The target is a VOC domain-containing protein from Paenibacillaceae.

Target sequence, whose residues carry no prefix: MTSKEVNVATQSFEIKKVINCCIPVVNVKESAEWYVKHLGCKYEGELTEDHTFLRLSSGPDLDLIRVDEVKQLSQNGWVIPVINFHCDDAKALHKHLKENGVLIEEIVDHSWVGFSFEMYDLNGNKIIVWQANF

Starting antibody Fv, with heavy (H:) and light (L:) chains each numbered sequentially: VH: QVQLKESGPGLVAPSQSLSITCTVSGFSHYFDEVNWVRQPPEKGLEWLGMILGIYGTFYNSALKSRLSITKDNSKSQVFLKMNSLQTDDTARYYCAMEESSIGFIYWGQGTLVTVSA VL: NIMMTQSPSSLAVSAGEKVTMSCKSSQSLLREEDGKDLLAWYQQKPGQSPKLLIYWASNRFSGVPDRFTGSGSGTDFTLTINSVQTEDLAVYYCHQSFKGDTFGGGTKLEIK

The predicted pose of the binder on its target:
């Protein structure tokens, strides 16, 4: 396809999209149940001891992959998240998760940018949730 | 506890680029919201843009084509770059931080940048 | 873009007098999700950096004397200094954070 006033032909060497996002877990069944219960994920395909796919309402599936041990990466005392999610209502979701005993930090109010909060899955993976309002 | 300090070039010729450093102490850069605000002599405050931790940069739309905000976490520094300077870019340049939607709580002392032939 | 208009641009009063100044936005600053007006007031004394006085239109920041009062909602906001002190000599700026960040042009307060 040739360009006109808008630039740039697609190059054959580029990455096009994310197929799935890998999340390390120590027990696939328990972790999948946790993600379904707390984050509203849906099962996609076969659940095995080694992995399962979980579907979100949009975007790539999660791939929960069995590992012997989950290790956090950190720098300057800050644990690096394995994934950032979007939600439509961070305050409501934050309240729900806290009431259900999920390990969760306080919500941060970023004014016009939105709201965010940090949480941890049952394996200690750090997750950040964003309500982006711009 | 949180302290900010700007350092910049002082005098810059028109059409050149400006680089200013904000050094932040007492805070982590991964979730810090660091803002840049300027004030021409005897005039008001103008928000230039911000960097929000590792999540993004946002710019005043009127100046976006000339601005770049970056950071170096290992040095606790945030950088403002402005291209194509004109004499009306003469101002005191501040970095400032907001930890919630209440406003800019922490301000540096500002650094004066004069754009003159 | 939200435009912020402050009036008057300057005024002079005697110590002990009451001062009001206006800040108007081109759009509502009310965040309906939690009912907060995303408007702040800053004081900038000569030779100093700005200091936060008021947030969410009417909340005094820590350490701000109670003679400073913010009021208003939506698009019309007022800063009132109930009994002006000589140390209140400054330029006062309003600032919105509802959609981007915008400062008003400032109101310069002088004490006779």
């Amino acid at each position: 396809m040739t360009s006109k006033e808008v630039n740039v032909a697609t190059q054959s060497f580029e990455i096009k999209k994310v197929i799935n996002c890998c999340i390390p877990v120590v027990n696939v069944k328990e972790s999948a149940e946790w993600y379904v219960k707390h984050l509203g994920c849906k099962y996609e395909g076969e659940l095995t001891e080694d992995h399962t796919f979980l579907r979100l309402s949009s975007g790539p599936d999660l791939d929960l992959i069995r590992v012997d041990e989950v290790k956090q990466l950190s720098q300057n005392g800050w644990v690096i998240p394995v994934i950032n999610f979007h939600c439509d209502d961070a305050k409501a979701l934050h309240k729900h998760l806290k009431e259900n005993g999920v390990l969760i930090e306080e919500i941060v109010d970023h004014s016009w940018v939105g709201f965010s909060f940090e949480m941890y899955d049952l394996n200690g993976n750090k997750i950040i949730v964003w309500q982006a309002n711009f | 506890q949180v302290q900010l300090k700007e350092s910049g070039p002082g005098l810059v010729a028109p059409s050149q680029s400006l680089s200013i450093t904000c050094t932040v102490s007492g805070f982590s850069h991964y979730f810090d919201e660091v803002n840049w605000v300027r004030q021409p002599p005897e005039k008001g405050l103008e928000w230039l843009g911000m960097i929000l931790g590792i999540y993004g940069t946002f710019y005043n739309s009127a100046l976006k084509s000339r601005l770049s905000i970056t950071k170096d976490n290992s040095k606790s520094q945030v950088f403002l770059k402005m291209n194509s300077l004109q004499t009306d870019d003469t101002a005191r340049y501040y970095c400032a931080m907001e930890e919630s939607s209440i406003g800019f709580i922490y301000w540096g002392q500002g650094t004066l940048v004069t754009v003159s032939a | 873009n939200i435009m912020m208009t402050q009036s008057p641009s300057s005024l002079a009063v005697s110590a002990g007098e009451k001062v009001t100044m206006s800040c108007k936005s081109s759009q509502s600053l009310l965040r309906e999700e939690d009912g907060k007006d995303l408007l702040a007031w800053y004081q900038q004394k000569p030779g100093q950096s700005p200091k936060l006085l008021i947030y969410w239109a009417s909340n005094r920041f820590s350490g701000v004397p109670d003679r400073f009062t913010g009021s208003g909602s939506g698009t019309d906001f007022t800063l009132t200094i109930n009994s002006v002190q000589t140390e209140d000599l400054a330029v006062y700026y309003c600032h919105q954070s509802f959609k981007g960040d915008t400062f008003g042009g400032g109101t310069k307060l002088e004490i006779k």

Every structure and outcome here is computed, not measured in an assay.

## Trial 1

We begin with H:F31I/H:Y55G/L:E33D, and predicted affinity stays about level. Glycine gives up the packing of H:Tyr55 against Ile128 and Trp130, the shorter L:Asp33 loses a hydrogen bond to Gln131, and H:31 has no steady contact either way. New packing by H:Ile54 against Trp130, and by H:Met50 and H:Phe58 against Val113, may compensate. We keep the parent sequence.

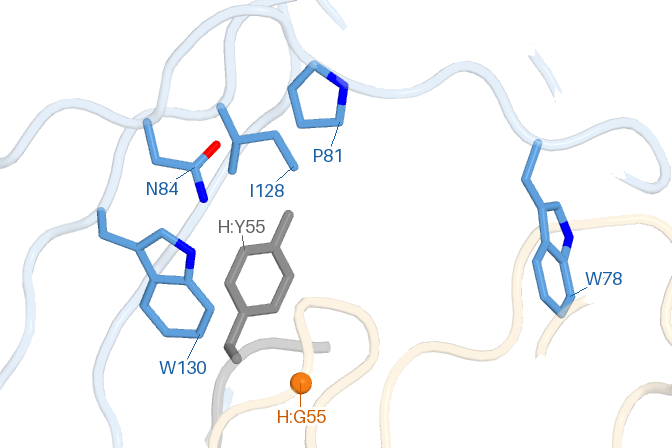
H:Y55G near target Ile128 and Trp130, with the old side chain gray, the new one orange and target residues blue. The close-ups each come from a single predicted structure, whose polar contacts are dashed; the text counts only contacts that most of the models share.

## Trial 2

The mutant H:I54V/H:E99D is classed as neutral for predicted affinity. Both substitutions shorten a side chain while preserving its chemistry. H:54 only grazes Trp78 before and after, and H:99 stays clear of the target, so there seems little to lose.

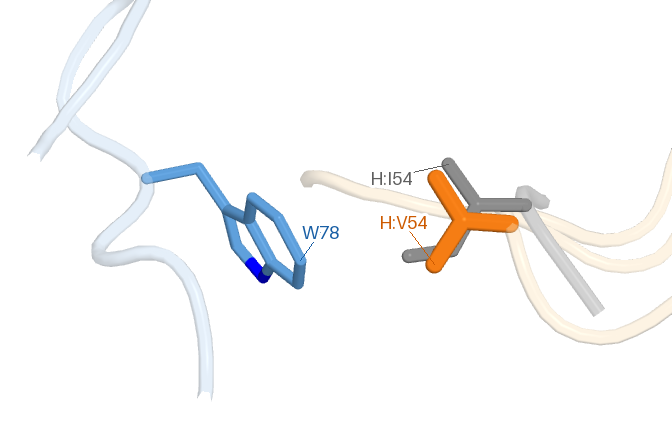
H:I54V beside target Trp78.

## Trial 3

Now look at L:R31H/L:D34T, which greatly impairs predicted binding. In the parent sequence, L:Arg31 forms a salt bridge with Asp109 and L:Asp34 forms one with Lys91. Histidine and threonine both rest against Phe115, but neither keeps its bridge. Charge pairing probably matters here, though we cannot divide the cost between them.

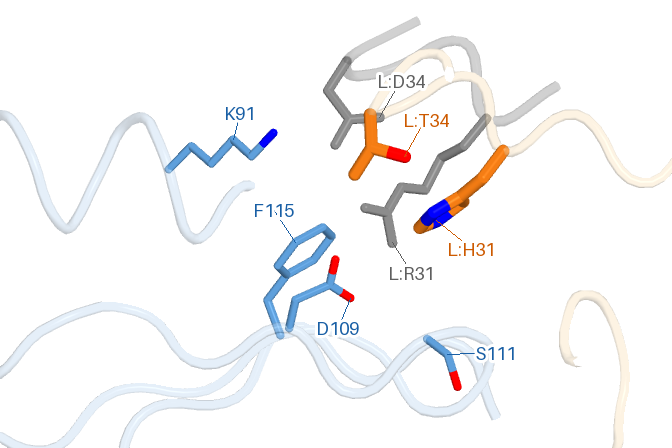
L:R31H/L:D34T with target Lys91, Asp109 and Phe115.

## Trial 4

With H:M50W/H:S101R, predicted affinity falls sharply. Tryptophan at H:50 trades Trp112 for His110 and Val113, and H:Trp47 loses Trp112 too. Arginine at H:101 keeps the backbone hydrogen bond to Asp109, but drops serine's other bond to it and forms no salt bridge. Added bulk may be disturbing the fit at either site.

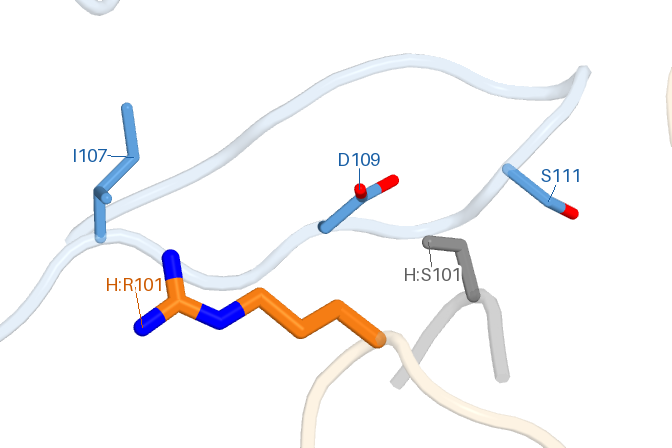
H:S101R with target Asp109 and Ser111.

## Trial 5

The mutant H:F31L/H:E99T/L:R31E comes out as affinity-reducing in the prediction. H:Leu31 reaches Glu118, while H:99 remains out of contact. The likeliest culprit is the charge reversal at L:31: glutamate cannot pair with the acidic Asp109, and it also loses arginine's contact with Phe115.

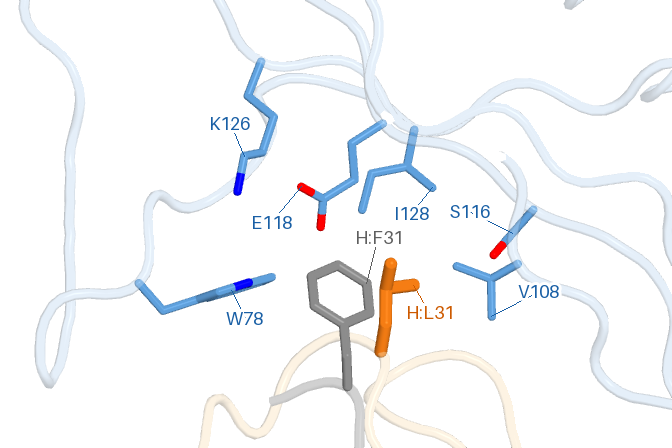
H:F31L near target Glu118.

## Trial 6

Consider H:F31M/L:F98L, which hardly moves predicted binding. Methionine merely brushes His110, Ser116, Glu118 and Trp130, where phenylalanine had no steady contact. L:98 skims Trp112 with either side chain. Both positions look peripheral, and the parent sequence stands.

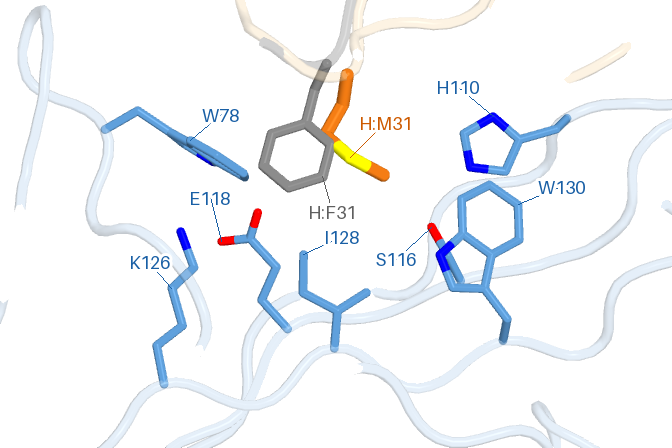
H:F31M near target His110, Ser116, Glu118 and Trp130.

## Trial 7

Variant H:Y30L/H:F31L/H:S101V gives a loss in predicted affinity. Leucine at H:30 loses tyrosine's aromatic contact with Trp78, and H:Leu31 finds no steady partner. H:Val101 still lies against Asp109 and Ser111, but its hydrogen bonds to Asp109 are gone, even the backbone one. A branched, nonpolar side chain may suit this polar spot poorly, though the Trp78 loss could also contribute.

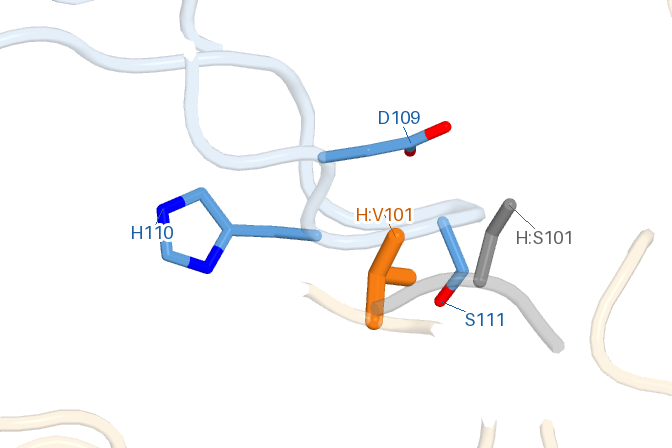
H:S101V with target Asp109 and Ser111.

## Trial 8

For H:S100N/L:R31W/L:L38T, the predicted class is affinity-reducing. H:Asn100 gains a hydrogen bond to the backbone of Asp109, which serine only grazed. But L:Trp31 exchanges the Asp109 salt bridge and Phe115 for contact with Trp112, and the smaller L:Thr38 no longer reaches Ser111. Notice that every variant so far without L:Arg31 has fared worse, although each carries other substitutions.

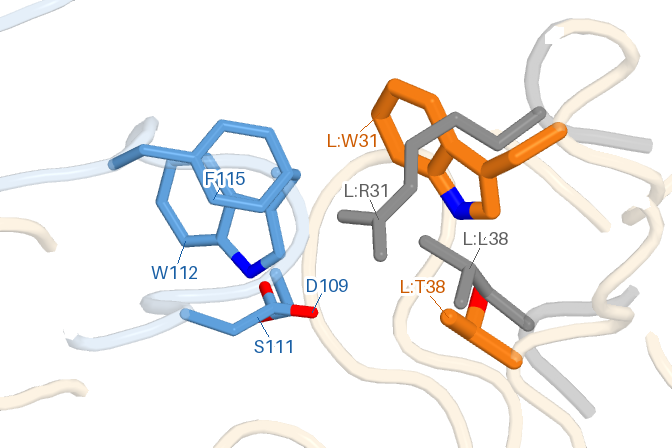
L:R31W/L:L38T with target Asp109, Ser111, Trp112 and Phe115.

## Trial 9

Turn to H:S101D/L:L38R/L:G100Y, which severely weakens predicted binding. There are new contacts: L:Arg38 pairs with Asp109, L:Tyr100 leans on Trp112, and H:Asp101 hydrogen-bonds to Ser111. However, H:Asp101 now sets a negative charge beside Asp109 and loses its hydrogen bonds to it. The salt bridge from L:Asp34 to Lys91 also goes, as does the backbone pairing of L:Ser97 with Trp112. The additions apparently cannot repay that disruption.

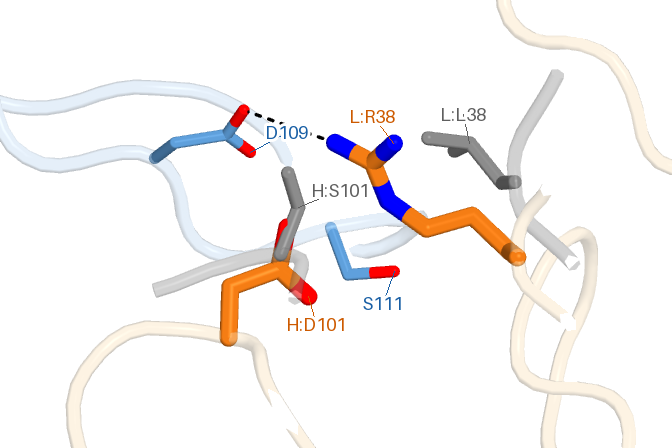
H:S101D/L:L38R with target Asp109 and Ser111.

## Trial 10

Variant H:F31I/H:S101G gives a gain in predicted affinity. H:31 still has no steady contact. H:Gly101 sheds serine's side-chain contacts but keeps the backbone hydrogen bond to Asp109. Meanwhile H:Ser100 bonds to the backbone of Asp109, and H:Glu98 to Ser111. Glycine may let this CDR-H3 loop settle more snugly, which would fit the losses in variants with arginine, valine or aspartate here, though it is never tested alone. Both substitutions enter the parent sequence.

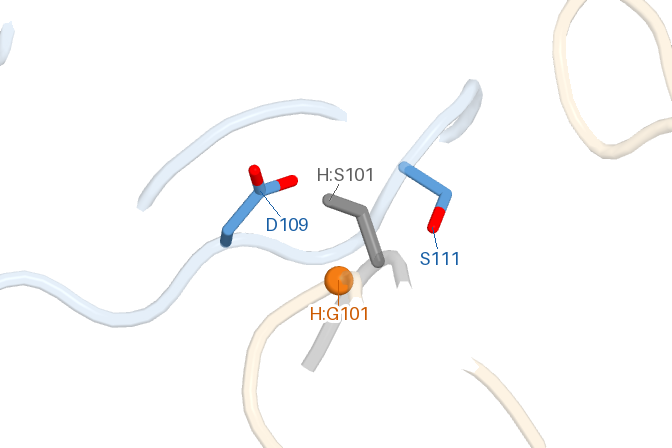
H:S101G with target Asp109 and Ser111.

## Trial 11

Against this new parent sequence, H:S100M/L:S97V is predicted to be affinity-reducing. Methionine touches Val108 but gives up the hydrogen bond to the Asp109 backbone. L:Val97 keeps its backbone bond to Trp112 and presses against Ser111, which loses both H:Glu98 and L:Leu38. Nonpolar contact seems a poor exchange for hydrogen bonds along this strand.

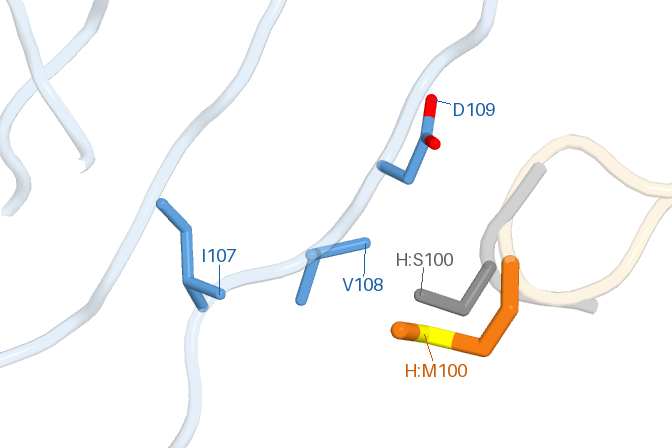
H:S100M with target Val108 and Asp109.

## Trial 12

Now look at H:L52T/H:S100N/L:E33D, which improves predicted binding. Threonine gives up the contacts of H:Leu52 with His110, Val113 and Trp130, but H:Glu33 now lies against His110 and hydrogen-bonds to it. H:Asn100 preserves the bond to the Asp109 backbone, and L:Asp33 keeps its bond to Gln131 while adding contact with Phe115. Those last two substitutions appeared earlier in variants that did not improve, so context may matter, and none can claim the credit alone. All three join the parent sequence.

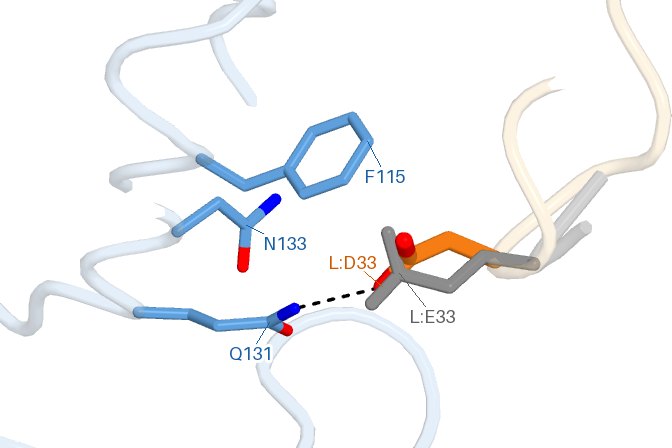
L:E33D with target Phe115 and Gln131.

## Trial 13

With H:Y55D/H:F58Q/L:F98Y, predicted affinity drops. H:Tyr55 has been covering Trp130, Ala132 and Phe134, and aspartate, short and charged, leaves that hydrophobic patch. H:Gln58 still meets Trp112 and Phe134, but without an aromatic ring, while L:98 remains marginal. Farther away, L:Asp33 loses Phe115 and Gln131. Weaker packing in CDR-H2 is plausibly part of the cost.

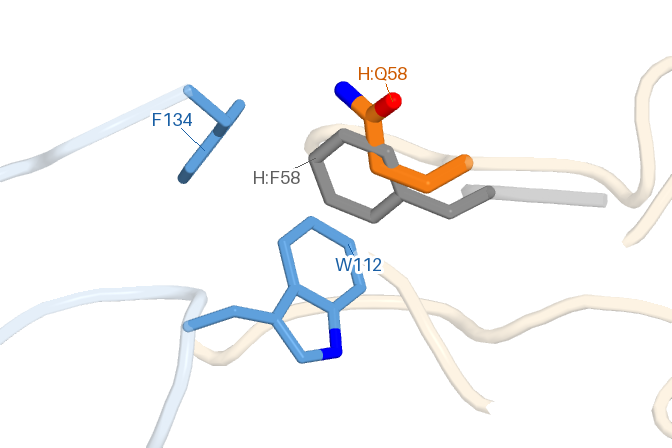
H:F58Q with target Trp112 and Phe134.

## Trial 14

The mutant H:S28M/H:F58S/H:E98T is classed as lowering predicted affinity. H:28 has no steady contact either way. H:Ser58 keeps Trp112 but cannot reach Phe134. H:Thr98 removes a like charge near Asp109, yet also the hydrogen bond to Ser111, and L:Asp33 again loses its partners. Both variants lacking H:Phe58 have declined, suggesting that its ring is useful.

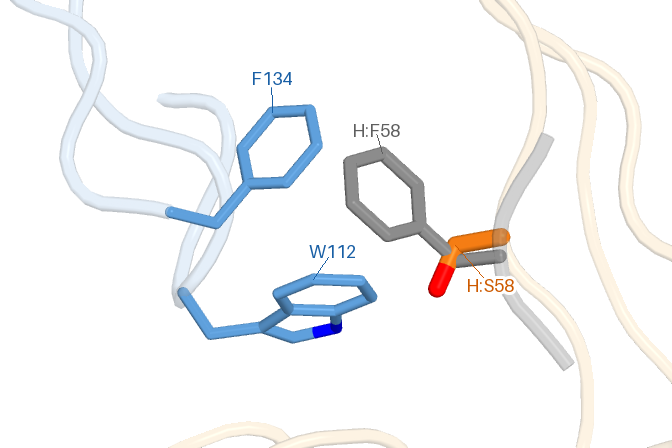
H:F58S with target Trp112 and Phe134.

## Trial 15

Consider H:D32Y/H:G56I/H:T57E, which leaves predicted binding about where it was. H:Tyr32 reaches Val108, where aspartate only brushed His110. H:Ile56 meets Phe134, and H:57 stays out of contact. But H:Tyr55 comes away from Trp130, Ala132 and Phe134, so gains and losses may cancel. We keep the parent sequence.

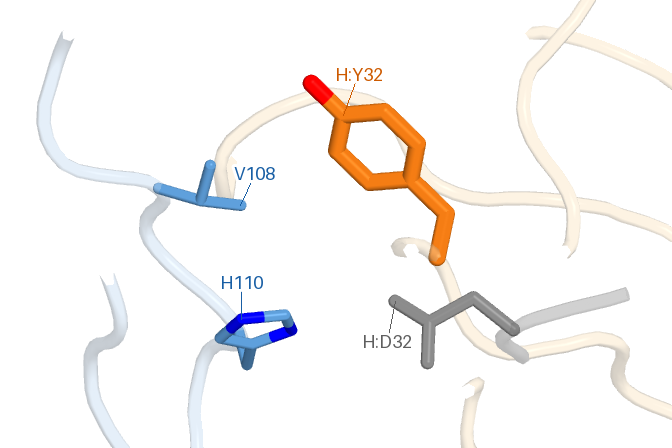
H:D32Y with target Val108 and His110.

## Trial 16

Variant H:D32Y/L:F61A gives parity in predicted affinity. H:Tyr32 again rests against Val108, and L:61 has no steady contact with either side chain. Elsewhere, contacts reshuffle: H:Ile31 and H:Tyr55 gain partners, while H:Trp47 loses Trp112 and H:Met50 loses Val113. Reaching Val108 brings no evident net benefit, and neither substitution is kept.

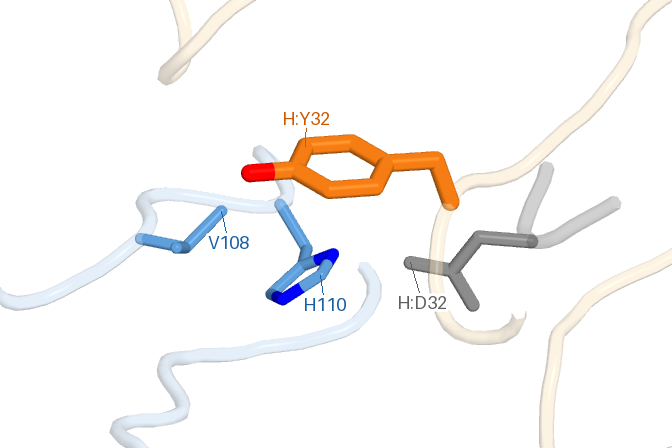
H:D32Y beside target Val108 and His110.

## What this target wants

The best design comes from trial 12. It carries H:F31I/H:L52T/H:S100N/H:S101G/L:E33D and is predicted to bind better than the starting antibody, with a confidently modelled interface.

Final sequence: VH: QVQLKESGPGLVAPSQSLSITCTVSGFSHYIDEVNWVRQPPEKGLEWLGMITGIYGTFYNSALKSRLSITKDNSKSQVFLKMNSLQTDDTARYYCAMEENGIGFIYWGQGTLVTVSA VL: NIMMTQSPSSLAVSAGEKVTMSCKSSQSLLREDDGKDLLAWYQQKPGQSPKLLIYWASNRFSGVPDRFTGSGSGTDFTLTINSVQTEDLAVYYCHQSFKGDTFGGGTKLEIK

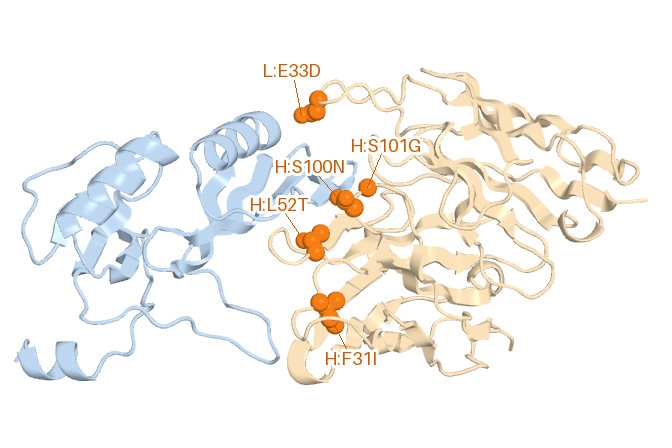
The whole final complex, with the target pale blue, the binder pale orange and side chains that differ from the start as orange spheres.

The predictions favor a close, polar fit along the target strand from Asp109 to Ser111. That means glycine at H:101 for backbone pairing, a small polar residue such as asparagine at H:100, and H:Glu33 and H:Glu98 bonding to His110 and Ser111. In CDR-L1, they favor complementary charges, with L:Arg31 facing Asp109 and L:Asp34 facing Lys91, while L:Asp33 bonds to Gln131.

Around Trp112, they favor keeping the hydrogen bonds from L:Ser97, L:Gly100 and L:Asp101, along with hydrophobic cover from H:Trp47, H:Met50 and H:Phe58. Aromatic rings at H:30 and H:55 suit Trp78 and the Trp130 patch, though H:Tyr55 can lose its contacts without a net penalty when others form. H:31 and H:32 look tolerant.

The predictions disfavor variants that replace L:Arg31, put bulk or charge at H:101, strip the ring from H:58, or trade hydrogen bonds near Asp109 for nonpolar contact. Because substitutions always come in groups, each of these preferences remains an inference.